User: What is the target?

Expert: It is a DUF7660 domain-containing protein from Bacteroidota, possibly just one domain of it. The site spans several helices and neighboring loops, mixing aromatic, aliphatic and charged side chains. Every structure and outcome here is computed, and none is measured.

User: The binder is a nanobody, and both chains are numbered sequentially.

Target: MGNNTLPEEVTDRKSFVEFCNSLRTEFNADNDSWKNNTLSTFLEALESYANDIQGYYNNNHLGINADIPTWRTFAAILRGASIYE

Starting nanobody: DVQLVESGGGLVQPGGSLRLSCAYSGSVFLVDFMDWYRQAPGKERELVAGIFVMFGGDADSTNYADSVKGRFTISRDSAKNTVYLQMNSLKPEDTAVYYCNAKRMKRGGEKHYWGQGTQVTVSS

Computed backbone of the complex, before any changes:
């Protein structure tokens, strides 16, 4: 329970570090669960997801502004990049 | 692949409450948004409530149709891959088949997964 940090729990630098550890642990345990499981594909997906996400918030009628830098937004973008095709 | 199973529908009197559940298979990071839609006989399917799965259901990460604001609450149980719709102060016009929908963002669009629906009937 306490080792699997979700983006919703990421509120500061410490919890962001914990979240990154959770991502690394997940990847090392089963890297085929990630659609983007090489550095190159992950970085490409990170760029694309970060570029696209505001449109998805808007299309789903959410009040989230992706231009406001928050720790949980950074975590959500990293999380999304693992599967964004 | 993502599979969705709705439950919790039924017959209730006006003013009553029901809680719908949508359990989904797969890991939480395979979907970005979970929504409840409803469709009454002879009407178009309409969005009722939605949630950005990664943020867990705070005010910025949830959305409601005007007709249900203040009466319905969408929430997520991160431990069980389950999304709920708490429906309070039910009215006859809430009678419909309620569908759970999951969305996964993709370049150029979205992929949707639908449950089979659960009937909610509000009648005295």
């Amino acid at each position: 329970m306490g080792n699997n940090t979700l983006p919703e729990e990421v509120t500061d630098r410490k919890s962001f570090v914990e979240f990154c550890n959770s991502l690394r642990t997940e990847f090392n345990a089963d890297n085929d669960s990630w659609k983007n499981n090489t550095l190159s594909t992950f970085l490409e997906a990170l760029e694309s997801y970060a570029n696209d996400i505001q449109g998805y918030y808007n299309n789903n009628h959410l009040g989230i502004n992706a231009d406001i830098p928050t720790w949980r937004t950074f975590a959500a973008i990293l999380r999304g990049a693992s599967i964004y095709e | 692949d993502v599979q969705l199973v709705e439950s919790g529908g039924g017959l209730v009197q006006p003013g009553g409450s029901l809680r719908l559940s949508c359990a989904y298979s797969g890991s939480v990071f395979l979907v970005d948004f979970m929504d409840w839609y409803r469709q009454a006989p002879g009407k178009e399917r309409e969005l009722v409530a939605g949630i950005f799965v990664m943020f867990g259901g705070d005010a910025d990460s949830t959305n409601y149709a005007d007709s249900v604001k203040g009466r319905f609450t969408i929430s997520r149980d991160s431990a069980k891959n389950t999304v709920y719709l708490q429906m309070n102060s039910l009215k006859p016009e809430d009678t419909a088949v309620y569908y759970c929908n999951a969305k996964r963002m993709k370049r150029g669009g979205e992929k949707h997964y639908w449950g089979q629906g659960t009937q909610v009937t509000v009648s005295s």

The first mutant combines Gly56His, Asp58Val, Lys103Thr and Arg107Glu. Gly56 grazes target Glu8, Asp58 pairs with target Arg72, Lys103 hydrogen-bonds to target Asn60, and Arg107 grips target Ser48, Tyr84 and Glu85. Does it gain or lose affinity?

Expert: It is predicted to lose a great deal, with no reliable pose. Removing a salt bridge and putting an acid near target Glu85 may both hurt.

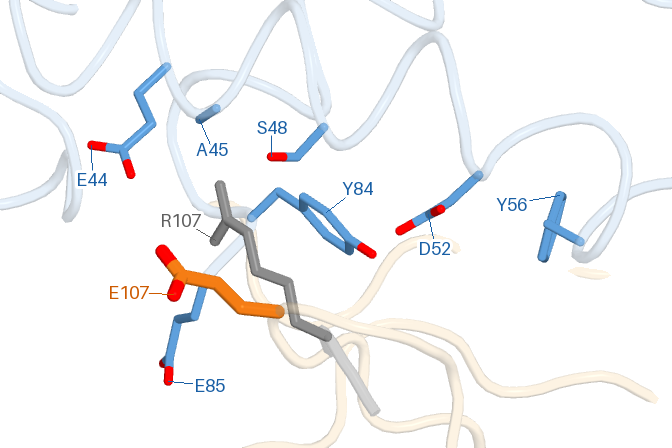
Arg107Glu near target Ser48, Tyr84 and Glu85, with the old side chain gray, the new one orange and target residues blue. These views use one predicted model apiece and draw its polar contacts as dashes; some don't hold up in repeat predictions, and the text doesn't count them.

User: Are Phe29Arg, Leu30Met, Met54Lys and Arg107His likely to reinforce the interaction? Phe29 and Leu30 border target Ile83, Met54 lies on target Pro7, Ala76 and Arg79, and Arg107 holds the target's tail.

Expert: No, they likely undermine it. Arg29 pairs with target Glu26, but Lys54 loses target Pro7 and His107 keeps only a backbone bond to target Glu85. Those losses may outweigh the gain.

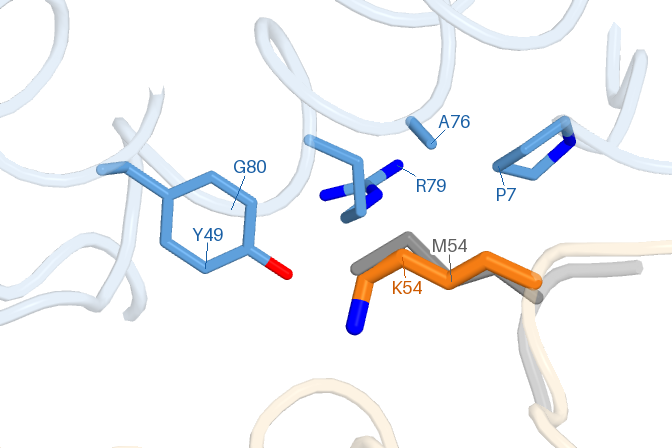
Met54Lys near target Pro7, Ala76 and Arg79.

User: Is Lys106Phe an upgrade? Lys106 bonds to target Tyr56 through its backbone.

Expert: No, more of a predicted sidegrade, so the start remains the current lead. The ring meets target Glu85, and the bond survives, presumably because it needs no particular side chain.

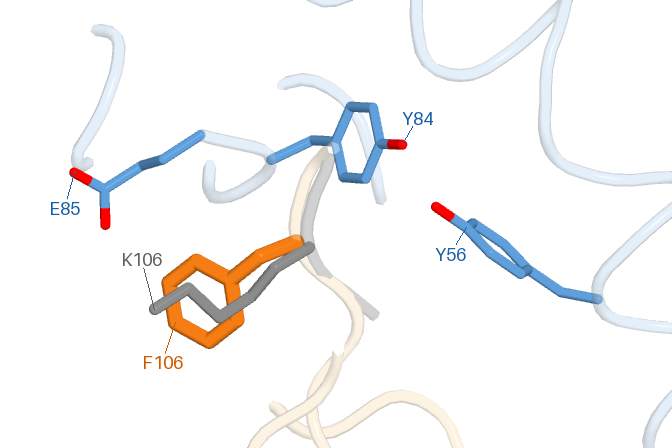
Lys106Phe near target Tyr56, Tyr84 and Glu85.

User: How does affinity respond to Phe29Val, Phe33Gln, Gly56Tyr and Met105Lys? Phe29 covers target Arg79 and Ile83, Gly56 skims target Glu8, and Phe33 and Met105 share target Tyr56.

Expert: Predicted affinity falls sharply, and the pose is uncertain. Polar replacements around target Tyr56 may sacrifice hydrophobic packing.

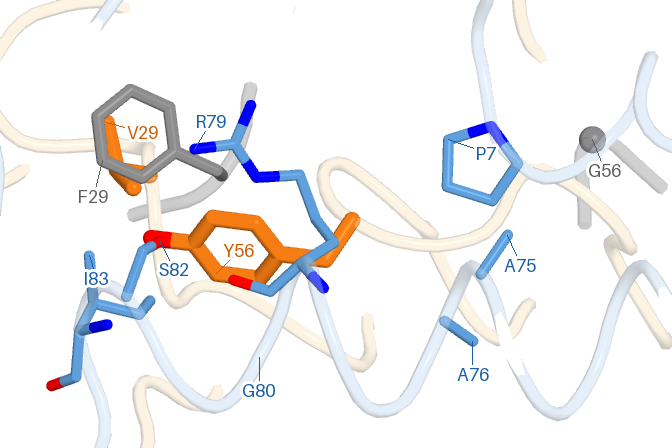
Gly56Tyr and Phe29Val, overlaid on the earlier pose, near target Pro7, Arg79 and Ile83.

User: Would Phe29Ser, Phe52Gly, Phe55Tyr and Met105Phe strengthen the interaction? The old residues rest on target Ile83, Tyr57, Ile64 and Tyr56, respectively.

Expert: No, they likely weaken it badly, leaving no dependable pose. Stripping away the rings at 29 and 52 could leave gaps.

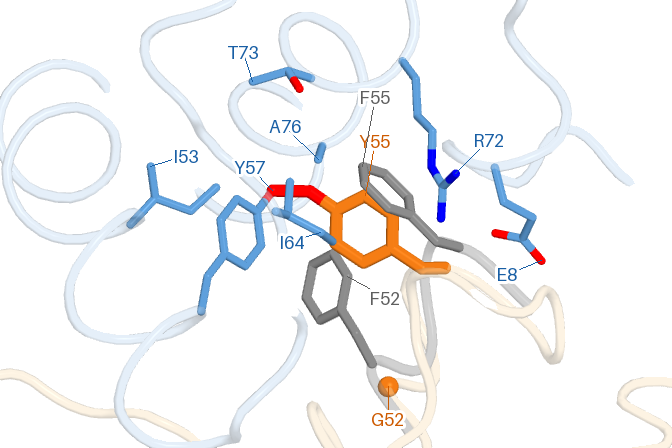
Phe55Tyr and Phe52Gly near target Tyr57, Ile64 and Arg72.

User: Are Phe29Arg, Val31Ile, Arg104His and Lys106Arg an upgrade? Phe29 touches target Arg79 and Ile83, Val31 has no steady partner, Arg104 sits near target Glu85 and Lys35, and Lys106 bonds to target Tyr56.

Expert: Yes, a predicted upgrade, and the new current lead. Arg29 forms a salt bridge with target Glu26 and a hydrogen bond to target Ser82. His104 gives up the salt bridge to target Glu85 but may relieve repulsion from target Lys35. No substitution earns the credit alone.

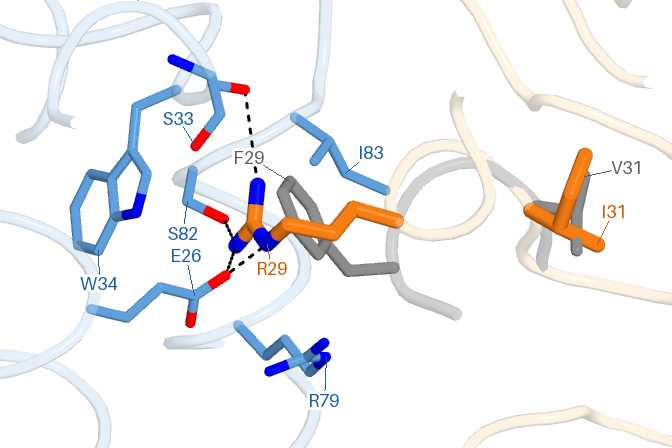
Phe29Arg and Val31Ile near target Glu26, Trp34 and Ser82.

User: Does affinity rise or fall with Arg29Leu, Asp32Tyr, Phe33Gln and Met105Val? Arg29 pairs with target Glu26, Asp32 brushes target Tyr49 and Ile83, and the others contact target Tyr56.

Expert: It falls steeply in the prediction, with no trustworthy pose. Losing both a charge pair and an aromatic ring may be responsible.

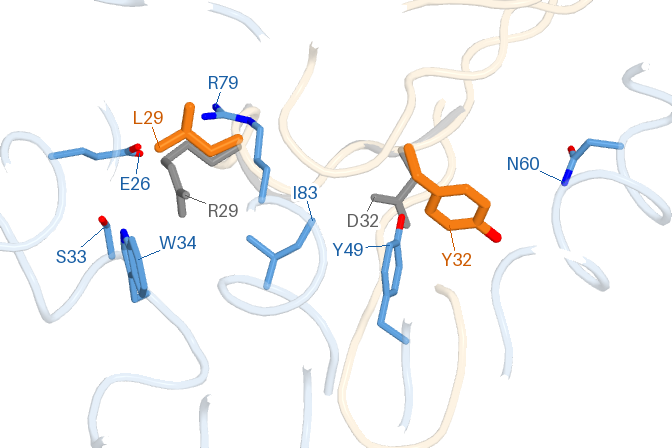
Arg29Leu and Asp32Tyr, overlaid on the earlier pose, near target Glu26, Tyr49 and Ile83.

User: Is Asp32Glu likely to reinforce binding? Asp32 hardly reaches target Tyr49 and Ile83.

Expert: Yes, it likely does, and this mutant becomes the current lead. Glu32 hydrogen-bonds to target Tyr49 and leans on target Ile83. The extra methylene seems to supply reach while preserving charge.

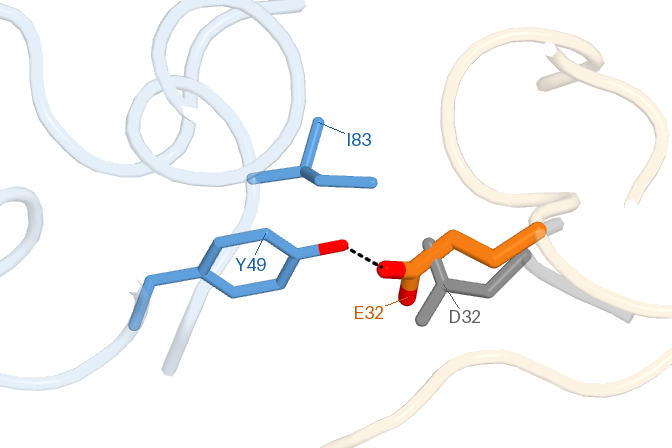
Asp32Glu beside target Tyr49 and Ile83.

User: Is Phe33His an upgrade? Phe33 nestles against target Tyr56, Tyr57, Asn60 and Leu62.

Expert: No, a large predicted downgrade. His33 keeps target Asn60 and Leu62 but loses both tyrosines, suggesting that the smaller, more polar ring covers this patch poorly here.

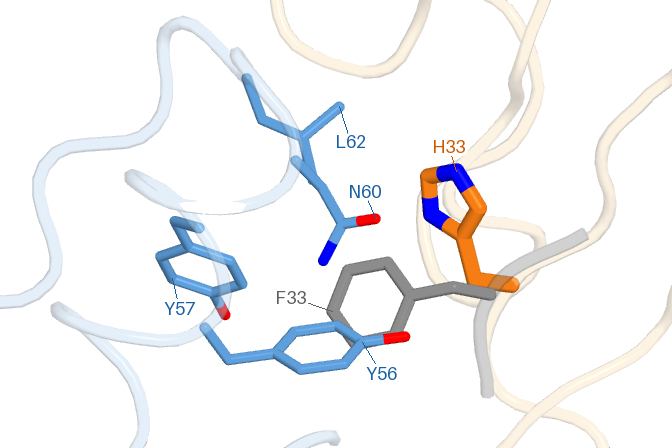
Phe33His near target Tyr56, Tyr57, Asn60 and Leu62.

User: Do Phe52Tyr, Phe55Met, Gly56Phe and Arg107Ser add affinity or cost it? Both phenylalanines touch target Ile64, Gly56's backbone bonds to target Glu8, and Arg107 now pairs with target Glu44.

Expert: They are predicted to cost a lot. Phe56 finds packing around target Leu6 and Phe19, but Met55 makes only glancing contact and Ser107 lacks the salt bridge. The new packing apparently cannot compensate.

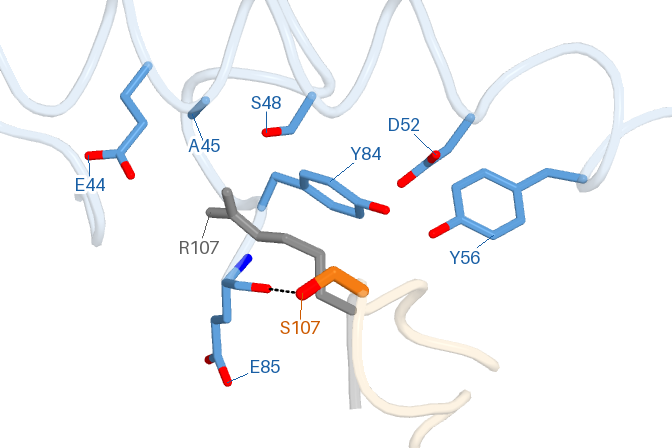
Arg107Ser near target Glu44, Ser48 and Glu85.

User: Would Arg29Asn, Phe33Tyr, Phe55Gln and Arg107Asn bolster the interaction? The arginines pair with target Glu26 and Glu44, while the rings cover target Leu62 and Ile64.

Expert: No, they likely undermine it severely, and no convincing pose emerges. Neutral amides cannot form those salt bridges, which may be part of the reason.

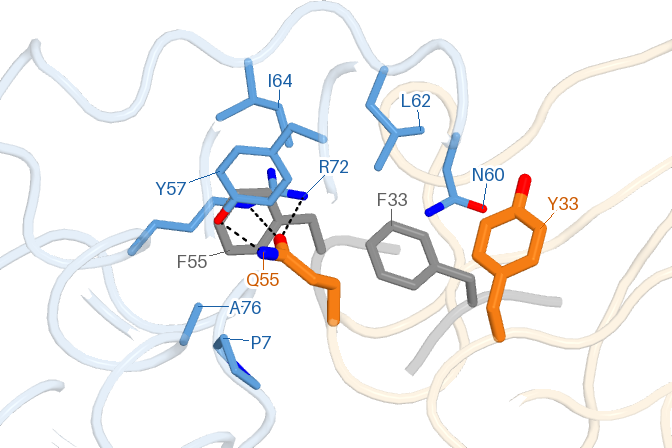
Phe55Gln and Phe33Tyr near target Tyr57, Leu62 and Ile64.

User: Are Phe33Ala, Phe52Gly, Met54Trp and Phe55Tyr an upgrade? The old residues line target Tyr57, Ile64 and Ala76, with Met54 also on target Pro7.

Expert: No, a major predicted downgrade, with a shifted pose. Trp54 adds target Gly80, but Ala33 and Gly52 contribute almost nothing. Tyr55 moves onto target Tyr56 and Tyr57, perhaps filling vacated space.

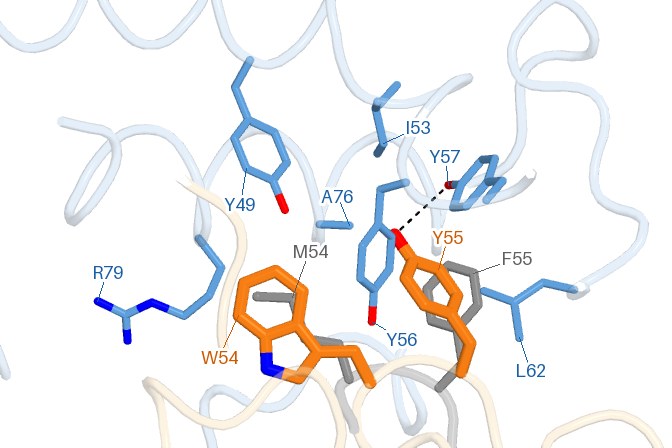
Phe55Tyr and Met54Trp near target Tyr56, Tyr57 and Ala76.

User: What happens to affinity with Arg29Ser, Phe33Val, Phe55Tyr and Met105Phe? Arg29 pairs with target Glu26, Phe55 lies on target Ile64, Arg72 and Ala76, and the others share target Tyr56.

Expert: The modelled loss is large. Phe105 spreads over target Tyr49, Ile53 and Tyr56, and Tyr55 bonds to target Thr73, but Ser29 and Val33 seem too short to hold their partners.

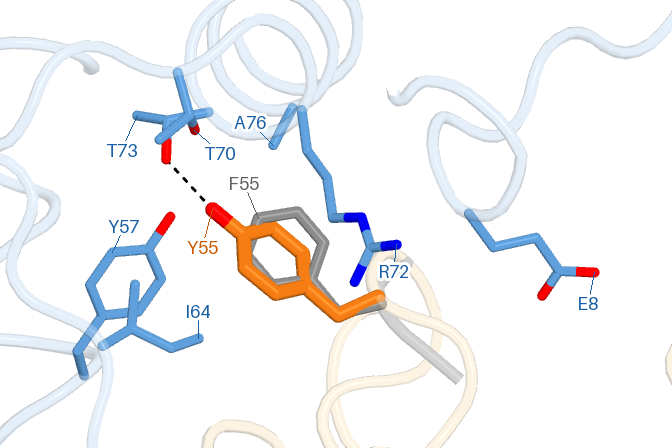
Phe55Tyr near target Ile64, Arg72 and Thr73.

User: Is Val53Leu likely to reinforce binding? Val53 has no lasting target contact.

Expert: No, it likely leaves binding as is, and the current lead stays. Leu53 also finds no partner, which probably explains the indifference.

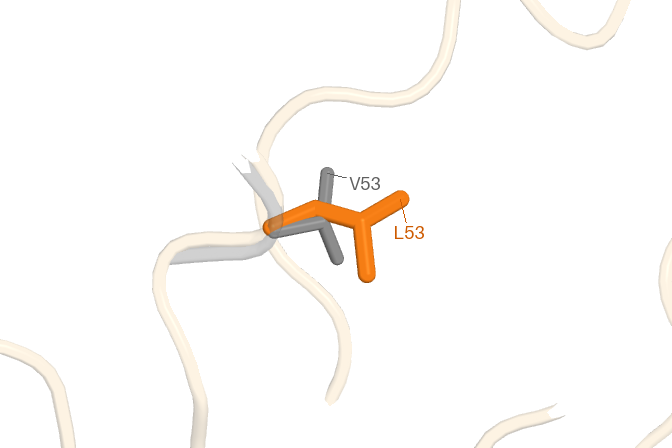
Val53Leu, with no target residue close enough to draw.

User: Are Arg29Lys, Phe33Leu, Phe55Tyr and Asp58Glu an upgrade? Arg29 and Asp58 pair with target Glu26 and Arg72, and the rings cover target Tyr56 and Ile64.

Expert: No, a steep predicted downgrade. The pose moves, both salt bridges vanish and Leu33 scarcely makes contact. Keeping a charge apparently does not guarantee keeping its geometry.

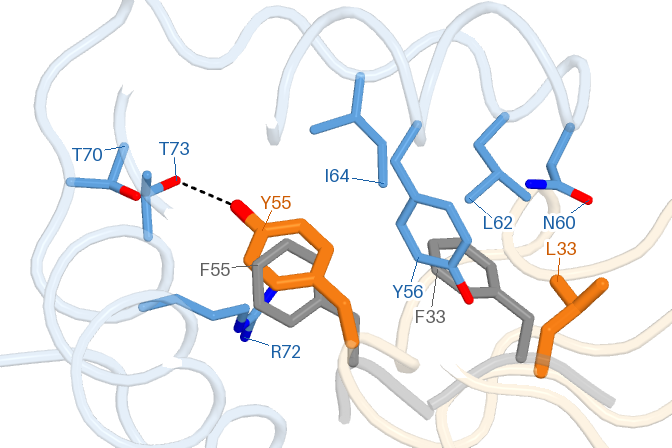
Phe55Tyr and Phe33Leu near target Tyr56, Leu62 and Thr73.

User: Is affinity gained or lost with Phe33His, Met54Phe, Met105Phe and Gly108Ser? Phe33 and Met105 touch target Tyr56, Met54 rests on target Pro7, Ala76 and Arg79, and Gly108 has no steady partner.

Expert: A gain is predicted, making this the current lead. Phe54 adds target Leu6 and Gly80, and Phe105 covers target Ile53 and Tyr56. His33 again misses the tyrosines, and Ser108 stays uninvolved. Since Phe33His hurts alone, the new rings may be compensating.

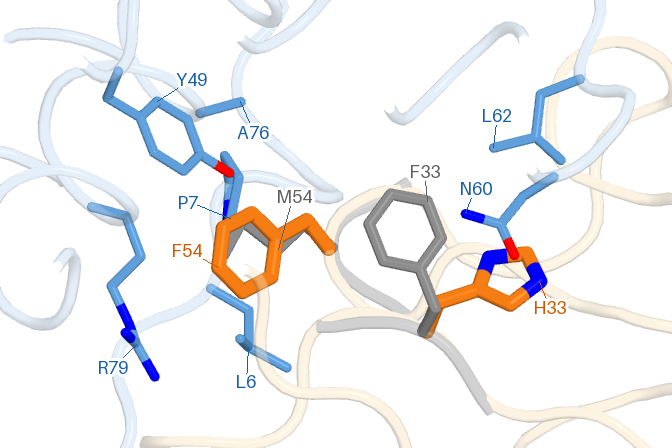
Met54Phe and Phe33His near target Leu6, Pro7 and Leu62.

User: Would Phe54Tyr, Phe55Tyr, Arg106Gln and Gly109Ile reinforce the interaction? Both rings touch target Pro7 and Ala76, Arg106 meets target Tyr56 and Glu85, and Gly109 grazes target Tyr56.

Expert: No, they likely weaken it greatly, and the pose is unreliable. The added hydroxyls may fit poorly against this largely nonpolar surface.

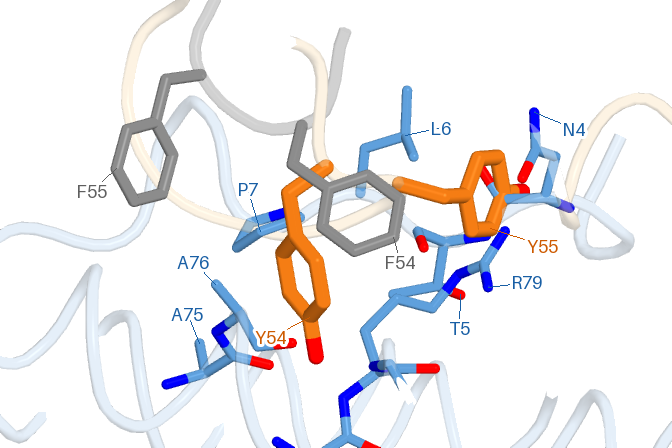
Phe54Tyr and Phe55Tyr, overlaid on the earlier pose, near target Leu6, Pro7 and Ala76.

User: Are Leu30Phe, Val53Phe, Phe54Met and Asp58Gly an upgrade? Leu30 touches target Lys35 and Ile83, Val53 skims target Leu6, Phe54 sits by target Pro7 and Ala76, and Asp58 pairs with target Arg72.

Expert: No, a large predicted downgrade. The pose shifts, Met54 moves to target Ile64 and Arg72, and the salt bridge disappears. CDR2 seems to lose its anchoring.

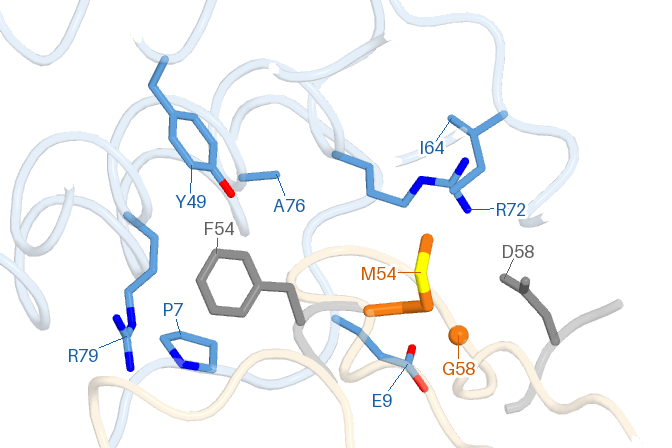
Phe54Met and Asp58Gly near target Pro7, Ile64 and Arg72.

User: Which design is best overall, and what does this target want?

Expert: The best carries Phe29Arg, Val31Ile, Asp32Glu, Phe33His, Met54Phe, Arg104His, Met105Phe, Lys106Arg and Gly108Ser. It is predicted to bind far better than the start, with a confidently modelled interface.

Final nanobody: DVQLVESGGGLVQPGGSLRLSCAYSGSVRLIEHMDWYRQAPGKERELVAGIFVFFGGDADSTNYADSVKGRFTISRDSAKNTVYLQMNSLKPEDTAVYYCNAKHFRRSGEKHYWGQGTQVTVSS

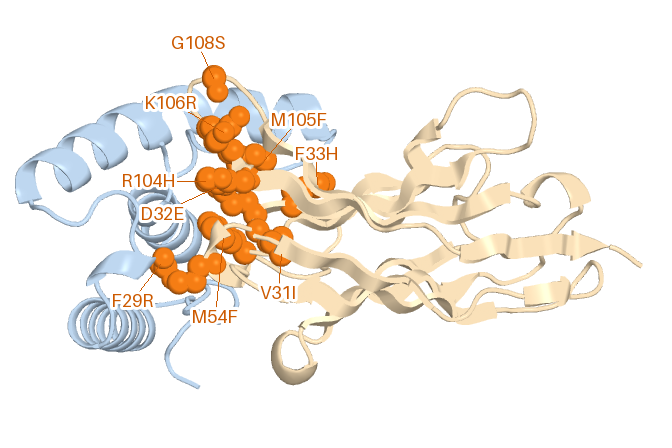
The final complex, with the target pale blue, the binder pale orange and side chains that differ from the start as orange spheres.

The predictions favor a hydrophobic center: binder Phe52 and Phe55 around target Ile64, Phe54 on target Leu6, Pro7 and Ala76, and Phe105 on target Ile53 and Tyr56. Position 33 appears to need a ring, with histidine working only alongside other substitutions.

Around that center, they favor well-placed charges: binder Arg29 with target Glu26, Asp58 with target Arg72, and Arg107 with target Glu44. Glu32, reaching target Tyr49, is the only gain shown in isolation. Positions 53 and 106 tolerate the single substitutions tried.

The predictions argue against shrinking the central rings or disturbing those salt bridges. Every mutant replacing Phe55, even with tyrosine, also fares much worse, though each carries other substitutions that may share the blame.